Student: A tryptophan sits at the edge of this largely helical site on the target, a helix-turn-helix DNA binding domain protein from Demosthenesvirus.

The target: MTNYEVCPHCMGDGKVEVTSPTRITLGFGKPPVSMRDWHRRPATQRQLAAIERMADERNVDYDKPALGWQASNLISMLGTIPKAAPPPQPQPTPVVEEVAAEEVEPEPAVQKAYDPLPLMMVSQITDGRYAITADDNTETIFLRKTSHKSNAKNTRMAGATVLQHRIAEDWNSHTVYWPSGQVSQYSNSYKGTILPEAWAQVFVDPQGAAHRFAEREHRCCSCGTNLTDARSRHYGIGPECEKARPDVIGWVNSNKGPFVPGAEQD

The starting minibinder: NNLSNDELLQLASDFLDYVEKEGPKLGDFEKANRIYVALVKAFEETQGKDPEMERKLRKAGAKVFLVVLKIIEMAAQ

Folding the sequences together gives this model.
């Protein structure tokens, strides 16, 4: 019996025969050498539906694709994997029976912690950078929210709201709220922390989370610029951004006291 | 109510365990909301004074808040 084999150099290229309940998670592989417009656009509902169906038929998991090229690569890789032995039901089945059984099986409560936050609540979080402690208290998780204007120069992200987390030095989108009303969730956890729960912690303590980012990074919680002067480091916000986050200024004054020249060092 | 922070955290934990087993119901809204409000109030009173309790209250508040949001979403359907 041959298990799906994943190689660091061949991620997503491996040959697979899967006959067990053990799950393998497919990544996206490499982006295409020549990118088309649709490659950079969000994965379509038809692509996402195809990936879900093909992955179910093959008993594999997959990273949720954000972009068309990612979805396209997943579909290609799934097409090379043999279908798993079906459950003890004949194929092809009446669509009605499978739909009815599937609708009875899923319970909303089981999936609640991974559901994206409603946009209405996300919109109440000020754009910027935040830090929370991971659930195991060992690491800091850095989060960023960005709202793109409807008339933004970049046509693809115009009007979108983006939630990100940082991997190393790179910001990675995990949830996008599109102006169409679609919500794309590309990942729902990081280092054992459920990302919607992490954002709920930001919602409960937005000023503390913003200031914690600045303390840990020595960067403005609003724009991410390095903080070099004592006053900016005390508040966690640069002088050009103070009007954007008067709430952080007020929070620091209440919790740490107002800035006193000469009280703080580099 | 005059619950200690530890008693409030236990109440929240018991409620979250119930929700995990049974799923949230529309009738749970009032209890979820009262626990959430109490957790946020306790968090604000503790912030800057007890880092470990502050963290526990914030995490519990966030989890109960997600339950409140889910119940609101269910009511809107």
């Amino acid at each position: 019996m041959t298990n799906y084999e994943v190689c660091p150099h061949c991620m997503g290229d491996g040959k697979v025969e899967v006959t067990s309940p053990t799950r393998i998670t497919l990544g996206f592989g490499k982006p295409p050498v020549s990118m088309r417009d649709w490659h950079r656009r969000p994965a379509t509902q038809r692509q996402l539906a195809a990936i879900e169906r093909m992955a179910d038929e093959r008993n594999v998991d997959y990273d949720k694709p954000a972009l068309g090229w990612q979805a396209s690569n997943l579909i290609s890789m799934l097409g090379t994997i043999p279908k798993a032995a079906p459950p003890p039901q004949p194929q092809p089945t009446p669509v009605v029976e499978e739909v009815a059984a599937e609708e009875v099986e899923p319970e909303p409560a089981v999936q609640k912690a991974y559901d994206p936050l409603p946009l209405m609540m996300v919109s109440q979080i000020t754009d910027g950078r935040y830090a929370i402690t991971a659930d195991d208290n060992t690491e800091t998780i850095f989060l960023r929210k960005t709202s793109h204007k409807s008339n933004a120069k970049n046509t693809r992200m115009a009007g979108a709201t983006v939630l990100q987390h940082r991997i190393a030095e790179d910001w990675n989108s995990h949830t996008v709220y599109w102006p169409s009303g679609q919500v794309s969730q590309y990942s729902n956890s990081y280092k054992g922390t459920i990302l919607p729960e992490a954002w709920a912690q930001v919602f409960v303590d937005p000023q503390g989370a913003a200031h914690r980012f600045a303390e840990r990074e020595h960067r403005c919680c609003s724009c991410g610029t390095n903080l070099t002067d004592a006053r900016s480091r005390h508040y966690g916000i640069g002088p050009e951004c103070e009007k954007a986050r008067p709430d952080v200024i007020g929070w620091v004054n209440s919790n740490k006291g107002p800035f006193v020249p000469g009280a703080e060092q580099d | 109510n005059n619950l200690s922070n530890d008693e409030l955290l236990q109440l929240a934990s018991d409620f979250l365990d119930y929700v995990e087993k049974e799923g949230p119901k529309l009738g749970d809204f009032e209890k979820a909301n009262r626990i959430y409000v109490a957790l946020v109030k306790a968090f604000e009173e503790t912030q800057g004074k007890d880092p470990e309790m502050e963290r526990k209250l914030r995490k519990a508040g966030a989890k109960v808040f997600l339950v409140v949001l889910k119940i609101i979403e269910m009511a809107a359907q």

How do they meet?

Tutor: Every structure and binding outcome here is computed, not measured. That tryptophan, Trp251, meets the binder's loop residue Gln47. The binder's third helix lies against target Met121, Ala200, Phe203 and Val204, with polar contacts alongside, while its second helix contributes Phe43. Each mutant is made from the incumbent, the best design so far, and compared with it.

Student: Would A62W, L66R and I71Y likely compromise the binder's hold?

Tutor: Yes, severely, the prediction says. In helix 3, Ala62 fits against target Ala200 and Gln201, and Leu66 against Glu197 and Ala200, while Ile71 has no lasting contact. The mutant cannot be placed reliably. Tryptophan may crowd a tight spot, or arginine may bury a charge.

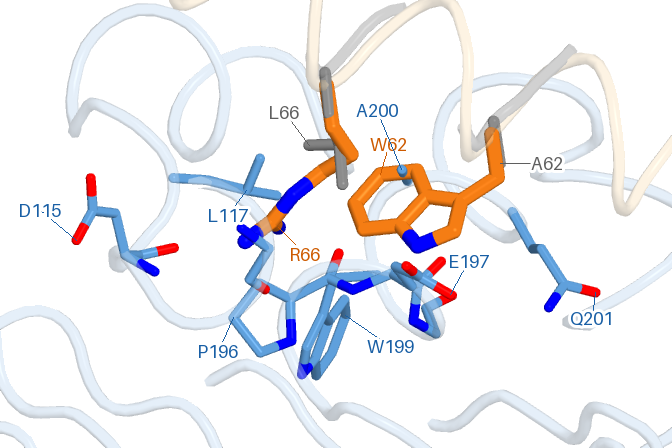
A62W and L66R on the incumbent's pose near target Glu197, Ala200 and Gln201, with old side chains gray, new ones orange and target residues blue. The close-ups each come from a single predicted structure, whose polar contacts are dashed; the text counts only contacts that most of the models share.

Student: Are F43L and G61A bad news for binding?

Tutor: Yes, predicted binding suffers badly. Binder Phe43 rests on target Val204 and Asp205, and Gly61 in helix 3 grazes Val204. Leucine might cover that surface less well than a ring, but the mutant's pose is uncertain and neither change is isolated.

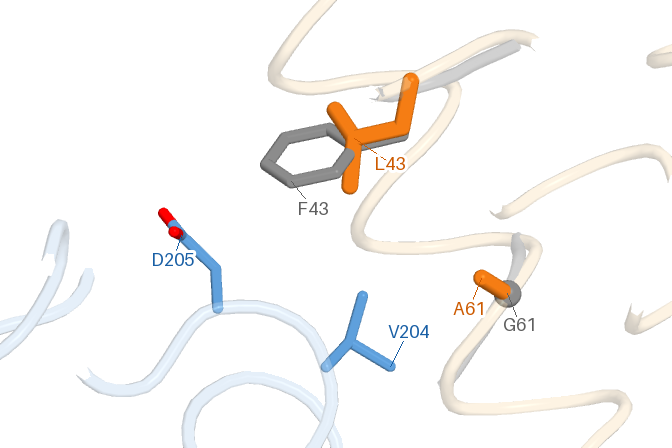
F43L and G61A on the incumbent's pose, beside target Val204 and Asp205.

Student: Say whether R58V with I71M hurts or helps.

Tutor: It hurts greatly in the model, leaving no dependable pose. Binder Arg58, in helix 3, hydrogen-bonds to target Gln201 and leans on Val204. Valine cannot make that bond and suits helices poorly, which may outweigh removing a positive charge near target Arg212.

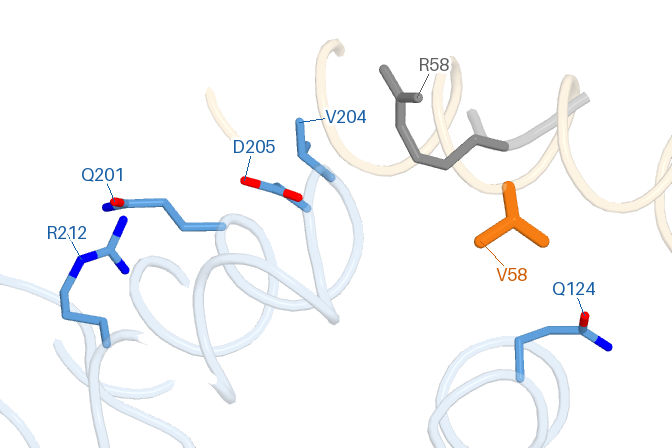
R58V with target Gln201, Val204 and Arg212.

Student: Should I expect Q47L and F65W to leave binding intact?

Tutor: Expect it to become far worse. Binder Gln47 hydrogen-bonds to target Asp205 and Trp251, which leucine's side chain cannot do. Phe65, in helix 3, sits against target Met121 and Phe203, where tryptophan may be too bulky. No clear pose separates these explanations.

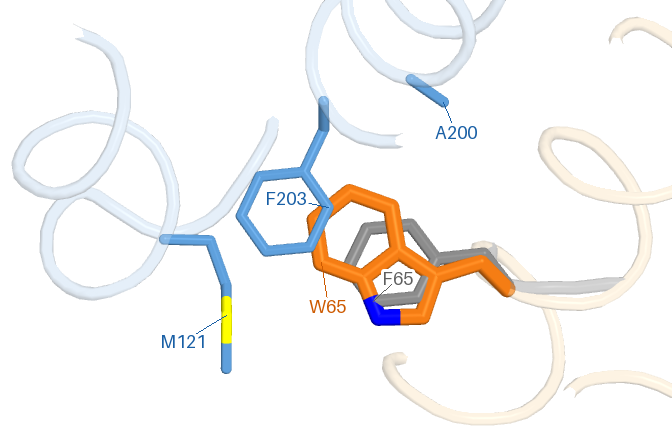
F65W on the incumbent's pose, near target Met121, Ala200 and Phe203.

Student: Would P24L, R58T and L69K help or hurt the interaction?

Tutor: Hurt, by a wide predicted margin, with the placement unresolved. Binder Pro24 is a loop residue without a steady partner. Threonine probably cannot reach target Gln201 as Arg58 does, and lysine puts a charge where Leu69 makes hydrophobic contact with target Met121.

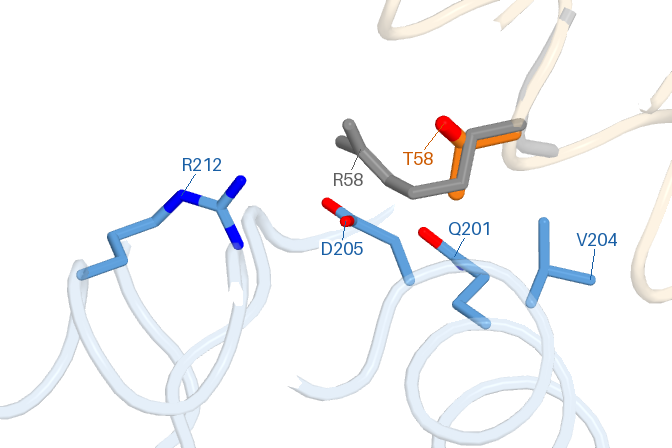
R58T on the incumbent's pose, near target Gln201 and Val204.

Student: Would G23L, K59H and L69V loosen the hold?

Tutor: Yes, sharply, and the modelled pose becomes unreliable. Binder Lys59 hydrogen-bonds to target Asn137 and the backbone of Asp135. Histidine may fall short of them, as valine may of Met121. Gly23, in a binder loop, has no regular contact.

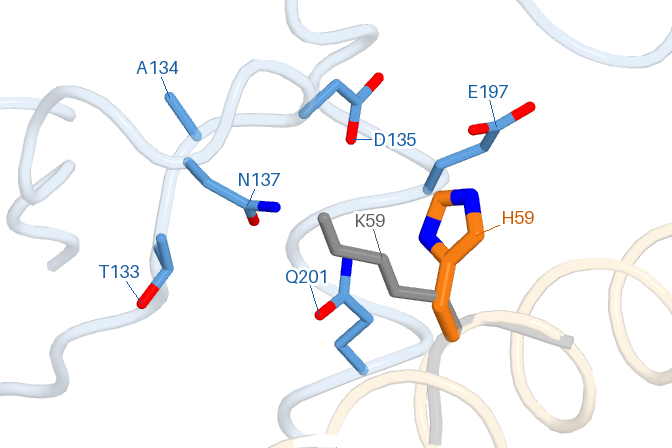
K59H on the incumbent's pose, near target Asp135 and Asn137.

Student: Frankly, are P24F, Q47Y and R58Y bad news?

Tutor: Yes, predicted binding falls steeply. Binder Gln47 and Arg58 make their hydrogen bonds with flexible side chains. Rigid tyrosines may miss that geometry, though no trustworthy pose shows where they go.

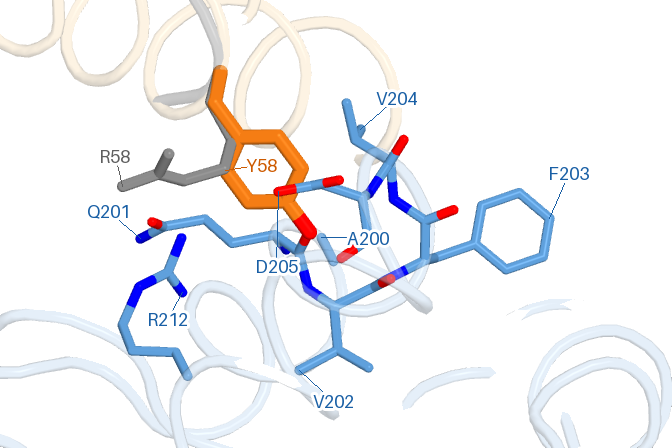
R58Y on the incumbent's pose, near target Gln201, Val204 and Arg212.

Student: Tell me whether K59W, L66F and K70V hurt or help.

Tutor: They hurt computed binding heavily, and no convincing pose emerges. Valine cannot keep binder Lys70's salt bridge to target Asp115. Meanwhile, large rings replace the hydrogen-bonding Lys59 and the Leu66 lying on target Ala200. Any of these could matter.

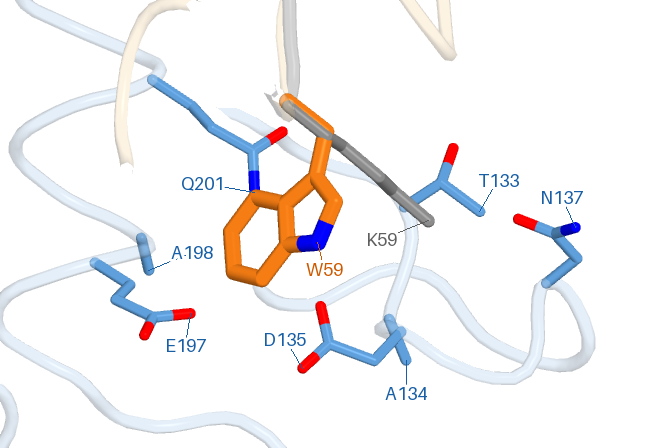
K59W on the incumbent's pose, near target Asp135, Asn137 and Gln201.

Student: Should R55T and A62G preserve binding or alter it?

Tutor: The prediction is much worse, with a doubtful pose. Binder Arg55, in helix 3, only brushes target Thr133 and Asn137. Glycine is my suspect, since it removes the methyl facing target Ala200 and Gln201 and tends to loosen helices.

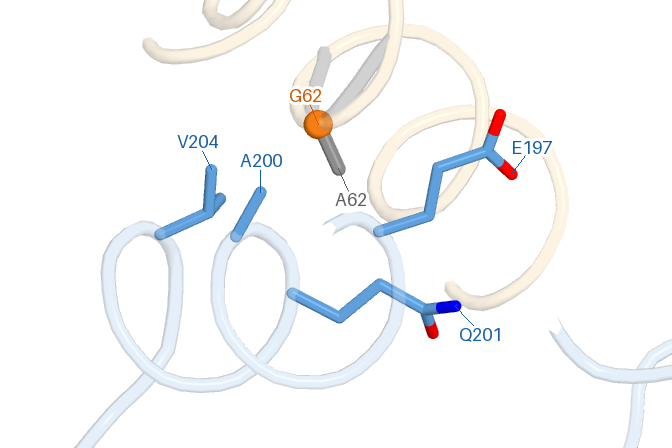
A62G on the incumbent's pose, beside target Ala200 and Gln201.

Student: Would L66A, V67K and L69V help or hurt?

Tutor: Hurt badly, according to the model, which finds no secure placement. Binder Val67 has no stable contact, but shortening both leucines plausibly thins the packing against target Glu197, Ala200 and Met121.

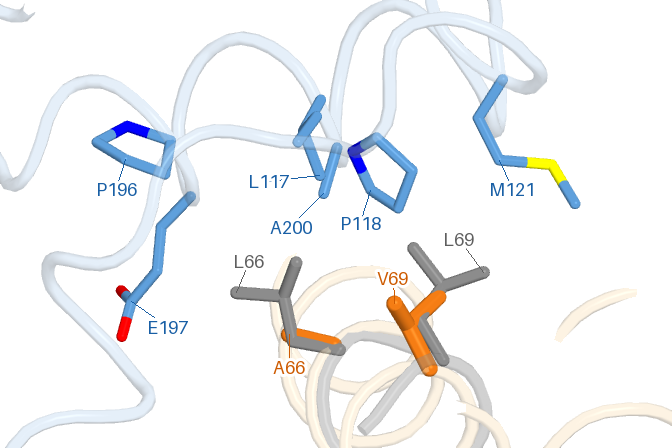
L69V and L66A on the incumbent's pose, near target Met121, Glu197 and Ala200.

Student: Are G23F, Y36W and F43Y likely to compromise the hold?

Tutor: Yes, a large loss is predicted. In helix 2, Tyr36 skims target Phe203 and Val204. A bigger ring there, or a hydroxyl added to binder Phe43, might disturb the fit, but the pose is too uncertain to tell.

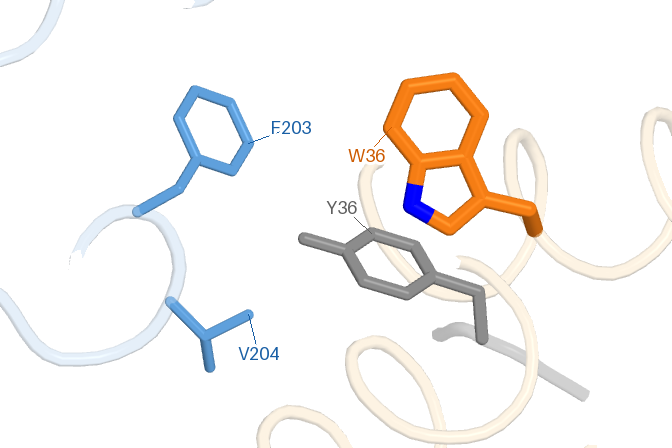
Y36W with target Phe203 and Val204.

Student: Are R55S and F65L bad news for binding?

Tutor: No, good news: predicted binding rises, and this mutant replaces the start as incumbent. Ser55 gives up arginine's faint contacts. Leu65 keeps target Phe203 and touches Ala200 instead of Met121. As the pose shifts, binder Leu66 gains target Pro196, although binder Glu73 nears the like-charged Asp115. A smaller hydrophobic side chain may seat the helix better, but neither change can be credited alone.

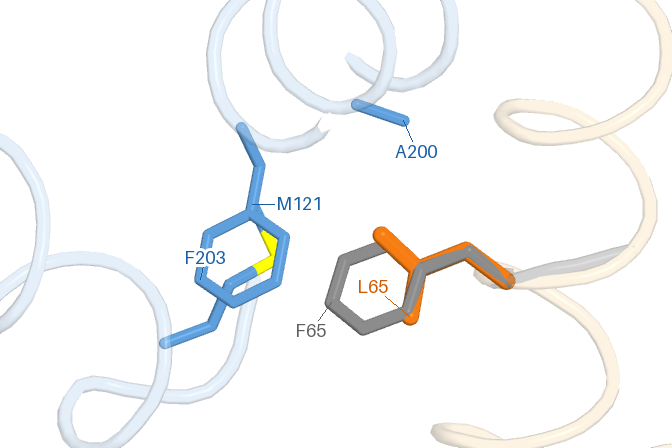
F65L with target Met121, Ala200 and Phe203, the old binder laid onto the new pose.

Student: Say whether adding F43Q and K70E hurts or helps.

Tutor: It hurts greatly in the prediction, leaving no credible pose. Glutamine removes the binder's ring from target Val204, and glutamate turns the attraction to target Asp115 into possible repulsion.

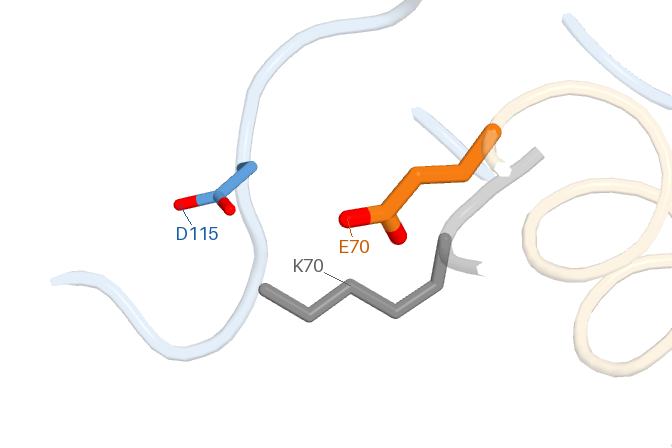
K70E with target Asp115.

Student: Should I expect F43Q, E52D and K70E to leave binding intact?

Tutor: Expect a large decline. The binder adopts a different pose, where Gln43 and Glu70 have no steady partners, so the packing on target Val204 and the salt bridge are both gone. Binder position 52 lacks lasting contact before and after.

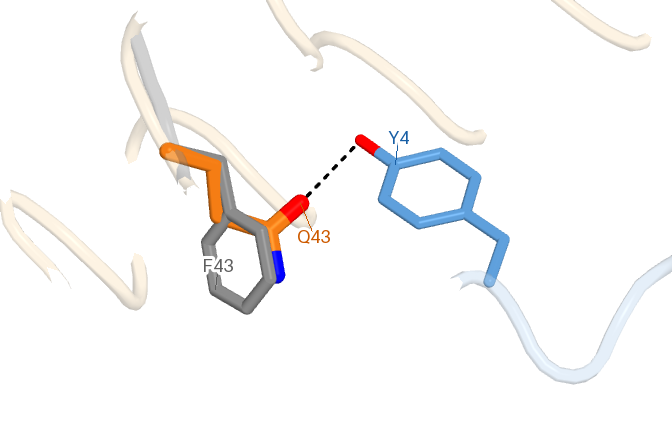
F43Q with target Tyr4, the old binder laid onto the new pose.

Student: Would E20H, Q47F and R58Q help or hurt?

Tutor: Hurt severely, as modelled, with no settled pose. In helix 1, the incumbent's Glu20 forms a salt bridge with target Arg36, which histidine cannot replace. Phenylalanine forfeits Gln47's hydrogen bonds, and glutamine has less reach than Arg58 across target Gln201, Val204 and Asp205.

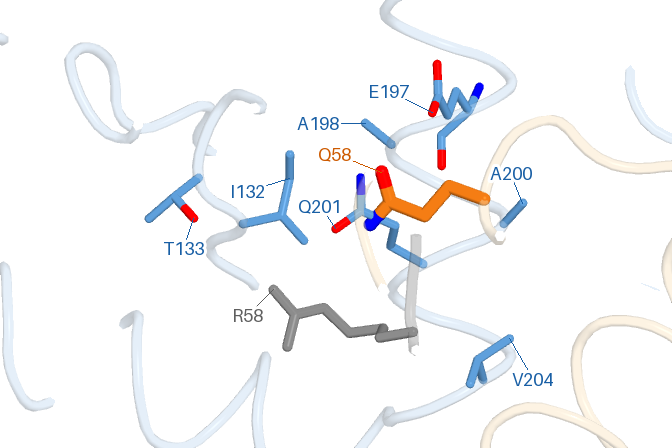
R58Q on the incumbent's pose, near target Gln201 and Val204.

Student: Would E44K, G61A and K70E likely compromise the hold?

Tutor: Unlikely; the hold is predicted to tighten, making this the incumbent. The pose shifts, and Ala61 nestles against target Val204, which glycine hardly reaches. Position 44, in helix 2, has no steady contact either way, and Glu70 loses the bridge to target Asp115. The added methyl is a plausible, unproven cause. Since G61A and K70E are tolerated here, their earlier failures may stem from replacing Phe43.

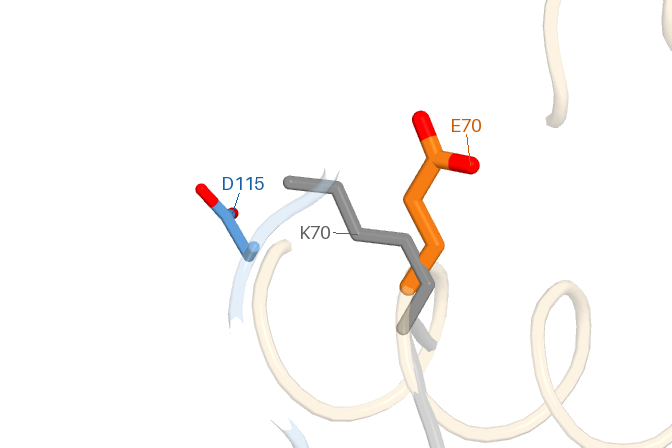
K70E beside target Asp115.

Student: Are V19A, V37I and E52D bad news?

Tutor: No, neutral news: predicted binding is about the same, so the incumbent stays. The pose shifts, but these positions, one in each binder helix, make no sustained target contact with either side chain.

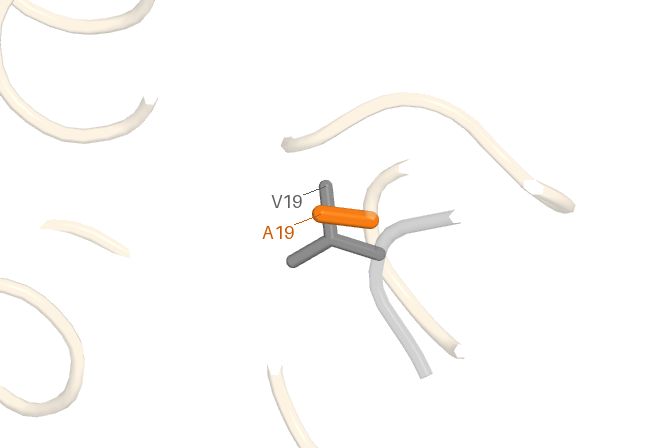
V19A, with no target residue close enough to draw.

Student: Which design is best overall?

Tutor: The one carrying E44K, R55S, G61A, F65L and K70E. It is predicted to bind far better than the start, with a confidently modelled interface.

Its sequence: NNLSNDELLQLASDFLDYVEKEGPKLGDFEKANRIYVALVKAFKETQGKDPEMESKLRKAAAKVLLVVLEIIEMAAQ

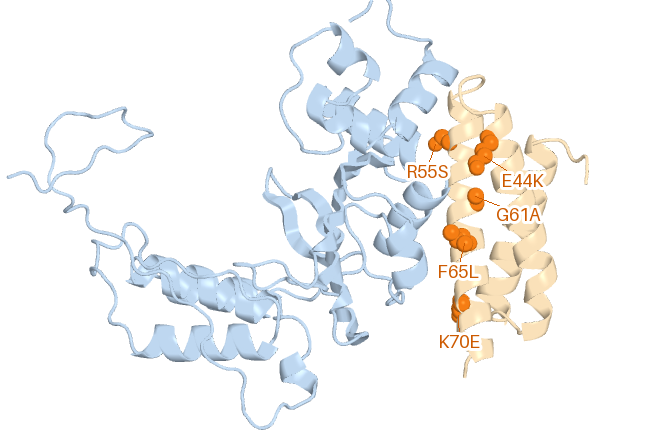
The final complex, with the target pale blue, the binder pale orange and side chains that differ from the start as orange spheres.

Student: What does this target want from a binder?

Tutor: The predictions favor a helix face of alanines and leucines: Ala61 on target Val204, Ala62 on Ala200 and Gln201, Leu65 on Phe203 and, in the final pose, Met121, Leu66 on Glu197 and Ala200, and Leu69 on Met121. Around it they favor aromatic Phe43 on target Val204 and Asp205, plus flexible hydrogen-bonding side chains: Gln47 to target Asp205 and Trp251, Arg58 to Gln201, and Lys59 to Asn137 and the Ala134 backbone. The salt bridge to target Asp115 appears dispensable.

They argue against replacing Phe43 or those polar residues, putting glycine at binder position 62 or tryptophan at 62 or 65, and shrinking or charging Leu66 and Leu69. Every mutant combines changes, so each of these preferences remains an inference.